User: The target is a DUF3805 domain-containing protein from a Gammaproteobacteria bacterium, possibly just one domain of it: MKTFESNTWSINLPDDWDEEHDDEGVTLFNPHGSGALEISAVERDEVVDDGFLEFMAAEHLEAGAEPSEVEFGDFEGLEFGYGGDDDNYWREWYLRADNLMLYITYHCPLADEGGEDDEVDAILETLTLL

The starting binder is an antibody Fv: VH: QVQLQHSGGGLEQPGGSLRISCAASGFIFGFYSSSWVRQAPGKGLQWVSTIKSLTGELHYADSVRGRFTVSRDTSKNMVYLQMNSLRVEDTALYYCVKSRPRVAFWGQGTLVTVSS VL: DIQMTQSPATLSVSPGETVTLSCRASQSISRNLAWYRHKAGQAPMILVSGASTRASGAPARFSGSGYGTEFTLTITSLQSEDFAVYYCLQYLKSPRTFGQGTKVEVK

The predicted pose of the binder on its target:
Amino acid sequence: MKTFESNTWSINLPDDWDEEHDDEGVTLFNPHGSGALEISAVERDEVVDDGFLEFMAAEHLEAGAEPSEVEFGDFEGLEFGYGGDDDNYWREWYLRADNLMLYITYHCPLADEGGEDDEVDAILETLTLL
Amino acid sequence: QVQLQHSGGGLEQPGGSLRISCAASGFIFGFYSSSWVRQAPGKGLQWVSTIKSLTGELHYADSVRGRFTVSRDTSKNMVYLQMNSLRVEDTALYYCVKSRPRVAFWGQGTLVTVSS
Amino acid sequence: DIQMTQSPATLSVSPGETVTLSCRASQSISRNLAWYRHKAGQAPMILVSGASTRASGAPARFSGSGYGTEFTLTITSLQSEDFAVYYCLQYLKSPRTFGQGTKVEVK
């Protein structure tokens, strides 16, 4: 396991996972795997409450999606899963800790659905607020 | 059935104004970045403007800064480009793009023609 | 702005051939490079991201490589839909910038 660290949060990765950065966030992936885990953060002036998470997830909720309530390390929030019309399998999270919200997506080809799910869950369980 | 539906293109005079728009449907985009990319006749693709995903930060190509304004209405899943002080070189096919680093959805484009 | 330079500008080839397209960045962009195919009358289609990761839905005949400032796209066994313009795109920094394109046309 190795650690990726941002200014406000950190996560542990298996040694065979890699990363790419841009000016909006980070993409985490196994070069020999099938999918990508993309993480962006927003820091507020106040604590992220349930109302804020629901506001951020409104597009899903208004479409009738039923999220799972999840806890991953120091973070908690909502998870949505779906198979999109774009031939991908998607998992999407709106997670909070204190005044920080993480917007996280995972995607892989639809044919590979579920193959990395356990590993993705284990990675997310290491999320730490800094 | 993912769709990025364009509207508002057309013909305008130099110095004039147009507003083009893009309606997203058929997919839950969450907080994808929203961008406009254009292609002038005989030229390549050029990034024009972006609204960053979560922060809402606005970015513009130097050639349009101060003349174009990008905006969005998240409740309607709409993206807009207000184009003022149009120049002949703004003539192009304008694409709406919804994106994350490794995933992008593109509209079919709307033509803007600027000529006297 | 990060300038992206593609070569060759035009490539005349026959169906079934293997071709390699080049892209150079004016500064290191690590692996933050995507390749697009743009066929007239259609929206651009992403083929590769992260320099070497084939996008969902992209045919297996497309492969990318590179890191830093020099990148390539290889297309094996060209099909009729592959006669198009190809663009590289850096997505490390805003503004995102495209190369000027490589036109692949039938000989």

What is the site like?

Reply: It is mostly strands, with an acidic patch around E20, D22, D23, E24 and E38 and an aromatic one around Y82, W90 and Y103. All structures and binding effects here are a model's presumably sensible guesses, not measurements.

Antibody residues are marked heavy or light and numbered sequentially along each chain; unmarked residues are the target's. Each round is compared with the parent, the best design so far.

User: What does heavy L54S/F105Y do?

Reply: It gives a large predicted loss. Heavy L54 rests against S40, A41, M101 and Y103, whereas serine only hydrogen-bonds to S40. Heavy Y105 trades contact with D86 for a hydrogen bond to N88, and the pose shifts. Lost nonpolar packing may be responsible, but neither substitution is tested alone.

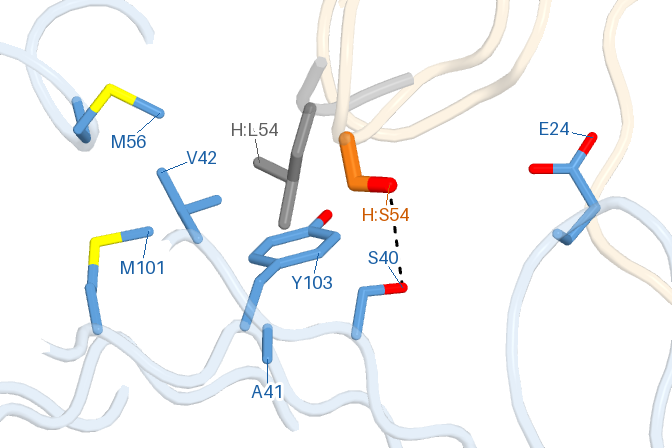
Heavy L54S near S40, M101 and Y103, with the old side chain gray, the new one orange and target residues blue. Here and below, any dashes link polar atoms that lie close in one sampled model; the discussion ignores those that don't recur across predictions.

User: And light N32H?

Reply: It comes out far behind in the prediction. Histidine keeps the hydrogen bond to the H21 backbone and adds contact with E20 and D22, but heavy L54 leaves Y103 and heavy P101 leaves E38. The ring may fit at the expense of contacts elsewhere.

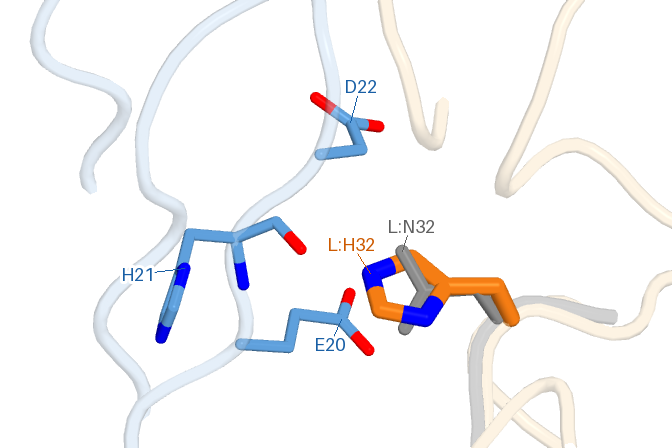
Light N32H beside E20, H21 and D22.

User: What about heavy F31L with light Y91K?

Reply: The pair is computed to be favorable and becomes the parent. Heavy residue 31 moves from M56 and Y103 to W90 and E92, while light residue 91 exchanges its E20 contacts for a backbone hydrogen bond with D23. Lysine plausibly suits these acidic surroundings, though it forms no salt bridge and the credit cannot be divided.

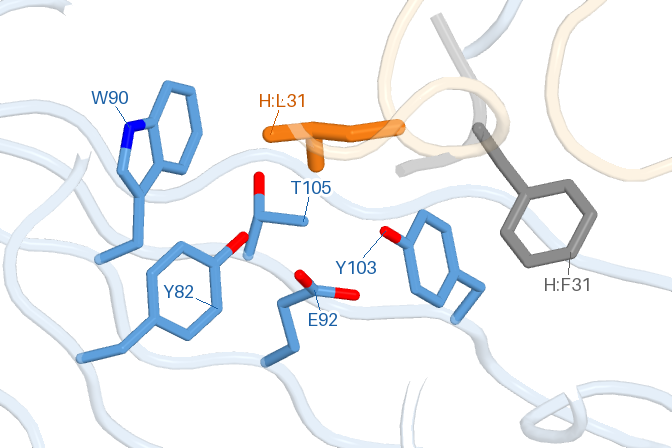
Heavy F31L near W90, E92 and Y103, with the old binder laid onto the new pose.

User: How does heavy R102F fare?

Reply: The predicted effect is strongly negative. The arginine forms a salt bridge with E20 and lies against T27, F29 and A36. Phenylalanine cannot supply that charge, a likely cause, although the variant has no reliable pose to inspect.

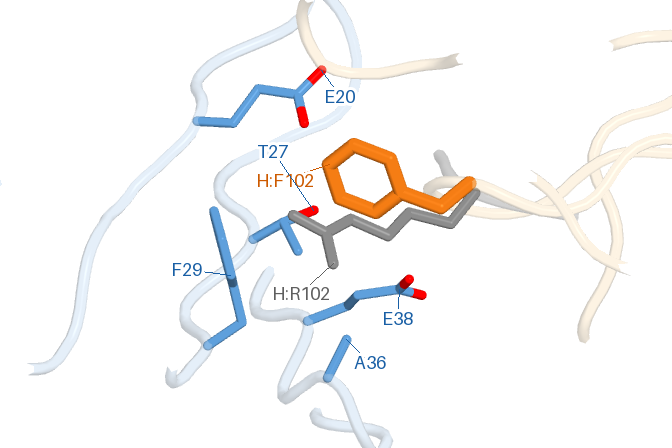
Heavy R102F near E20, T27 and F29, overlaid on the earlier design's pose.

User: What happens with heavy P101L?

Reply: It brings a predicted gain and is carried forward. Proline touches only E38, while leucine also reaches D22, E24, G25 and V26, probably filling the space better. Heavy L31 gains a backbone hydrogen bond to Y103, though heavy F29 and heavy G30 lose theirs to E59.

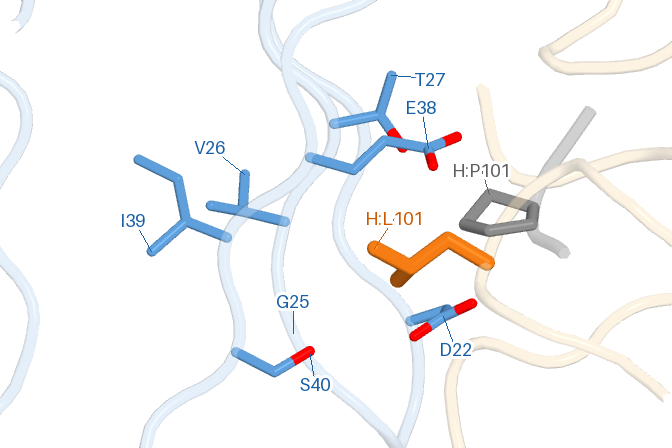
Heavy P101L among D22, G25, V26 and E38.

User: And heavy S33N with light R31M?

Reply: The prediction is about level, so the parent stays. Heavy N33 keeps the hydrogen bond to E24. Light M31 still touches E20 but gives up the D18 salt bridge and contacts with E19 and F29. New hydrogen bonds elsewhere, to E20 and E24, may compensate.

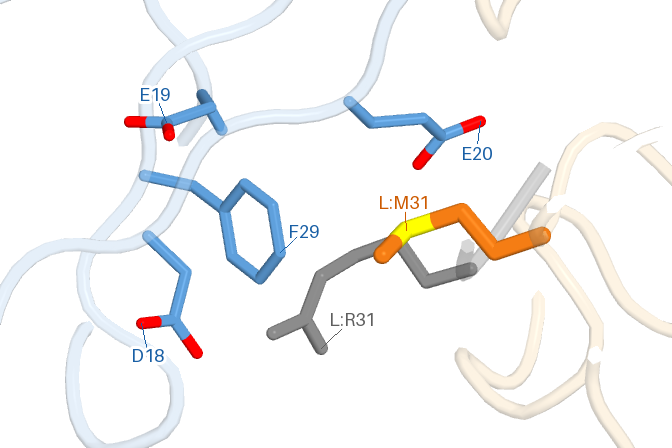
Light R31M near D18, E20 and F29.

User: What does light K91D do?

Reply: It is computed to be highly unfavorable. The backbone hydrogen bond with D23 disappears, and the aspartate only grazes D22. Repulsion from this run of acidic residues is a reasonable explanation.

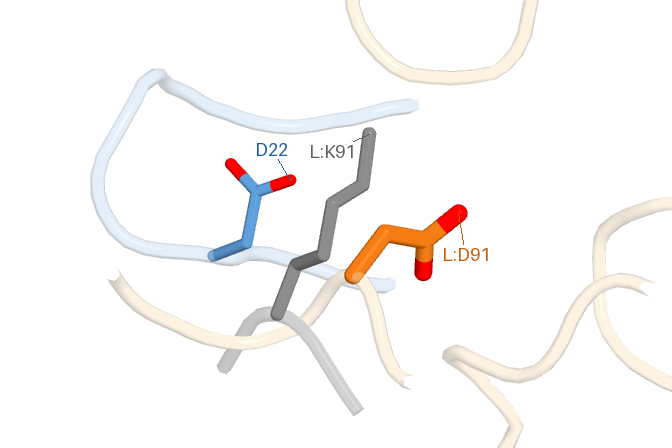
Light K91D beside D22.

User: How about light R31T/L92I?

Reply: There is no clear predicted change, and the pair is not kept. Light T31 has no lasting target contact, while light I92 adds D22 to the leucine's contact with H21. Both rounds replacing light R31 suggest its salt bridge is dispensable, though each includes another substitution.

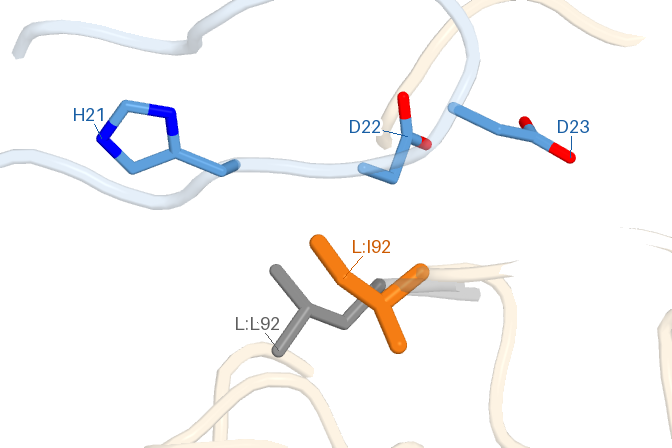
Light L92I near H21, D22 and D23.

User: What comes of heavy F29V/R100S?

Reply: A large predicted loss. Heavy R100 hydrogen-bonds to S40, T105 and the backbones of E38 and Y103, whereas serine bonds only to E38. Heavy V29 merely brushes H60 and Y82, where phenylalanine sits snugly. Either shortened side chain could contribute.

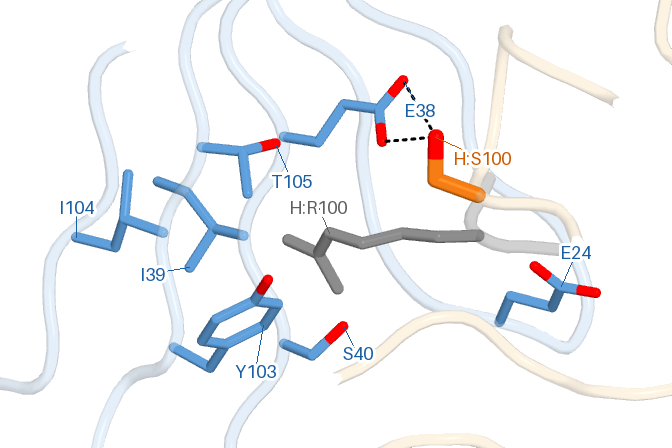
Heavy R100S near E38, S40, Y103 and T105.

User: And heavy I28V/L101R?

Reply: This pair comes out far behind in the prediction. Heavy residue 28 moves from the edge of E59 to G84 and D85. Heavy R101 gains a salt bridge with E20 but abandons the leucine's contacts, and heavy R100 loses hydrogen bonds to E38, S40 and Y103. That disruption may outweigh the added charge pair.

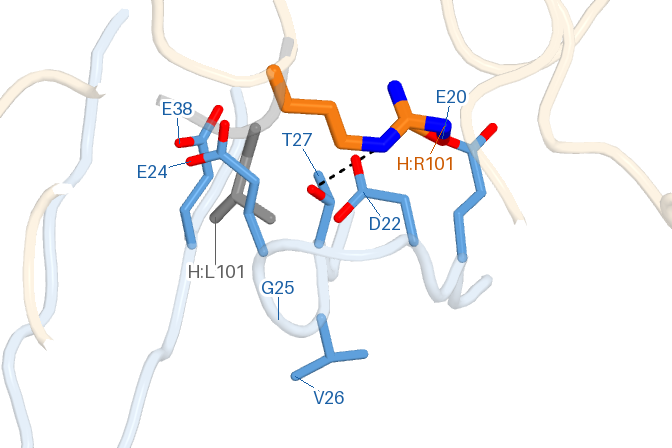
Heavy L101R near E20, D22, T27 and E38.

User: What about heavy F29Y?

Reply: The predicted effect is neutral, leaving the parent in place. Tyrosine keeps H60 and Y82, extends to G83, G84 and W90, and hydrogen-bonds to the G83 backbone. The contacts do not explain why no gain follows.

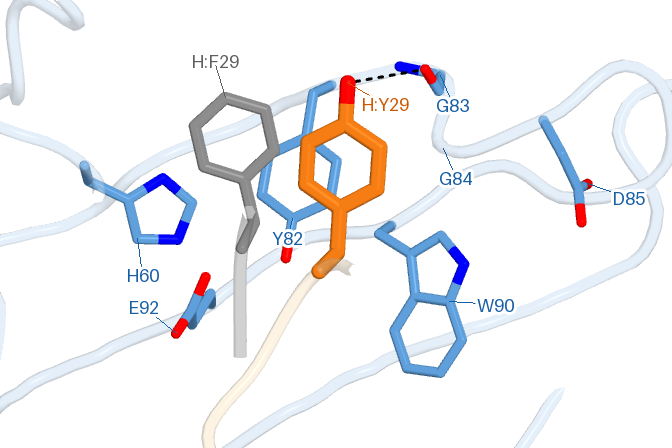
Heavy F29Y near H60, Y82, G83 and W90.

User: How does heavy L101W/V103D do?

Reply: It is computed to be very unfavorable. In the parent, heavy L101 nestles by G25, V26 and E38, and heavy V103 meets W90; the variant cannot be placed with confidence. Tryptophan may be too bulky, or aspartate ill suited to an aromatic neighbor on an acidic surface.

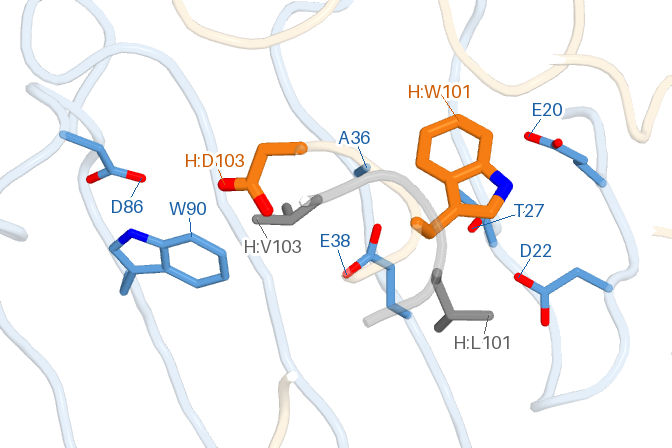
Heavy L101W/V103D near D22, E38 and W90, overlaid on the earlier design's pose.

User: And heavy R100V?

Reply: The predicted loss is large. Valine's side chain cannot reproduce the arginine's hydrogen bonds to E38, S40, Y103 and T105, and no dependable pose emerges. This substitution isolates the position and, in line with the serine round, suggests that a long polar side chain matters here.

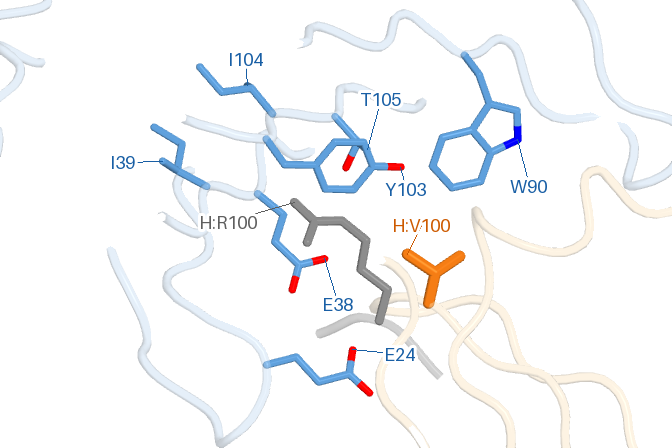
Heavy R100V near E38, Y103 and T105.

User: What does light R96E do?

Reply: Its predicted effect is negative. Arginine forms salt bridges with D23 and E24, while glutamate holds no stable contact and is presumably repelled. Heavy K52 takes up salt bridges with both acids, perhaps softening the loss.

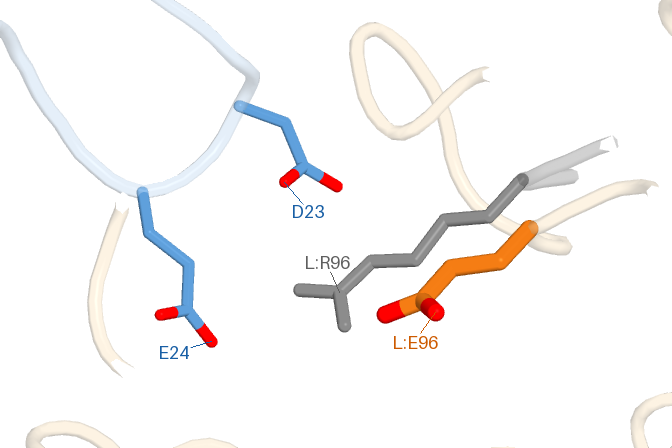
Light R96E beside D23 and E24.

User: What about heavy Y32W?

Reply: It comes out ahead in the prediction and joins the parent. Tyrosine only skims W90, whereas tryptophan settles against it. Heavy F27 also gains contact with W90, and heavy V2 with D85, so the larger ring may help seat this whole region.

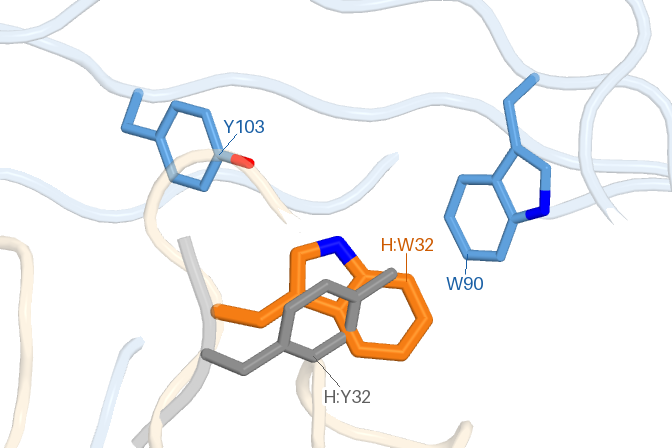
Heavy Y32W near W90 and Y103.

User: And heavy L31P?

Reply: It roughly ties in the prediction, so leucine stays. Proline keeps packing against Y94 and Y103 but loses M56 and the backbone hydrogen bond to Y103. Heavy W32 gains its own hydrogen bond to Y103, which may offset that.

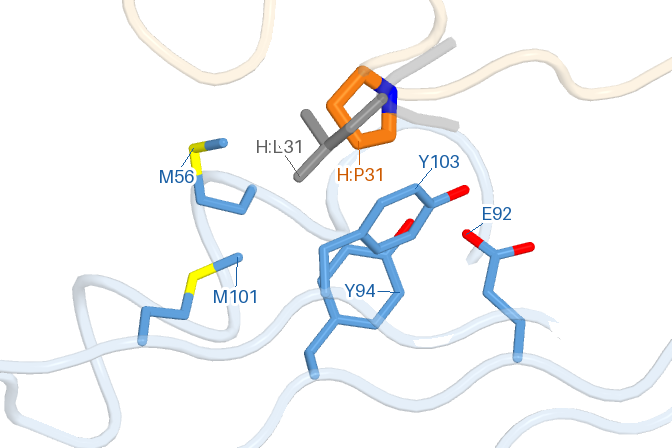
Heavy L31P near M56, Y94 and Y103.

User: Which design is best overall?

Reply: Heavy F31L/Y32W/P101L with light Y91K comes out far ahead of the start in the prediction, with a confidently modelled interface: VH: QVQLQHSGGGLEQPGGSLRISCAASGFIFGLWSSSWVRQAPGKGLQWVSTIKSLTGELHYADSVRGRFTVSRDTSKNMVYLQMNSLRVEDTALYYCVKSRLRVAFWGQGTLVTVSS VL: DIQMTQSPATLSVSPGETVTLSCRASQSISRNLAWYRHKAGQAPMILVSGASTRASGAPARFSGSGYGTEFTLTITSLQSEDFAVYYCLQKLKSPRTFGQGTKVEVK

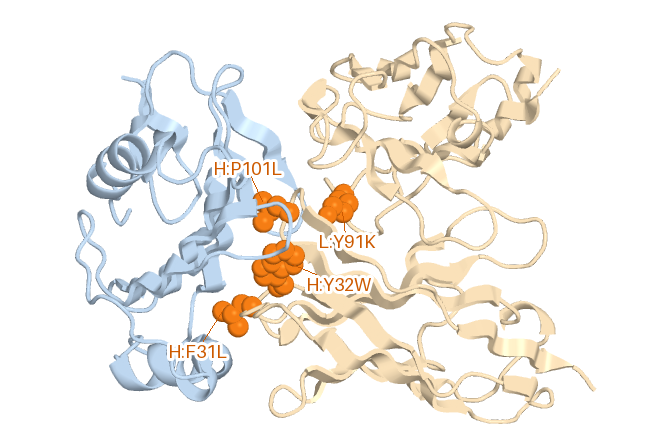
The final complex, with the target pale blue, the binder pale orange and side chains that differ from the start as orange spheres.

User: What does this target want from a binder?

Reply: The predictions favor a heavy CDR3 with arginine at heavy 100 to hydrogen-bond across the strands, leucine at heavy 101 to pack by G25 and V26, and arginine at heavy 102 to pair with E20. They also favor tryptophan at heavy 32 against W90, arginine at light 96 facing D23 and E24, and asparagine over histidine at light 32.

Support for heavy L31, heavy L54, heavy V103 and light K91 is less certain, resting mainly on paired substitutions. Light 31 appears tolerant, heavy 29 accepts tyrosine, and heavy 31 accepts proline.

The predictions argue against acids at light 91 or 96, against nonpolar replacements for heavy R100 or heavy R102 and, more tentatively, against arginine or tryptophan at heavy 101. Even on this acidic target, positive charge seems useful only where it preserves the surrounding packing and hydrogen bonds.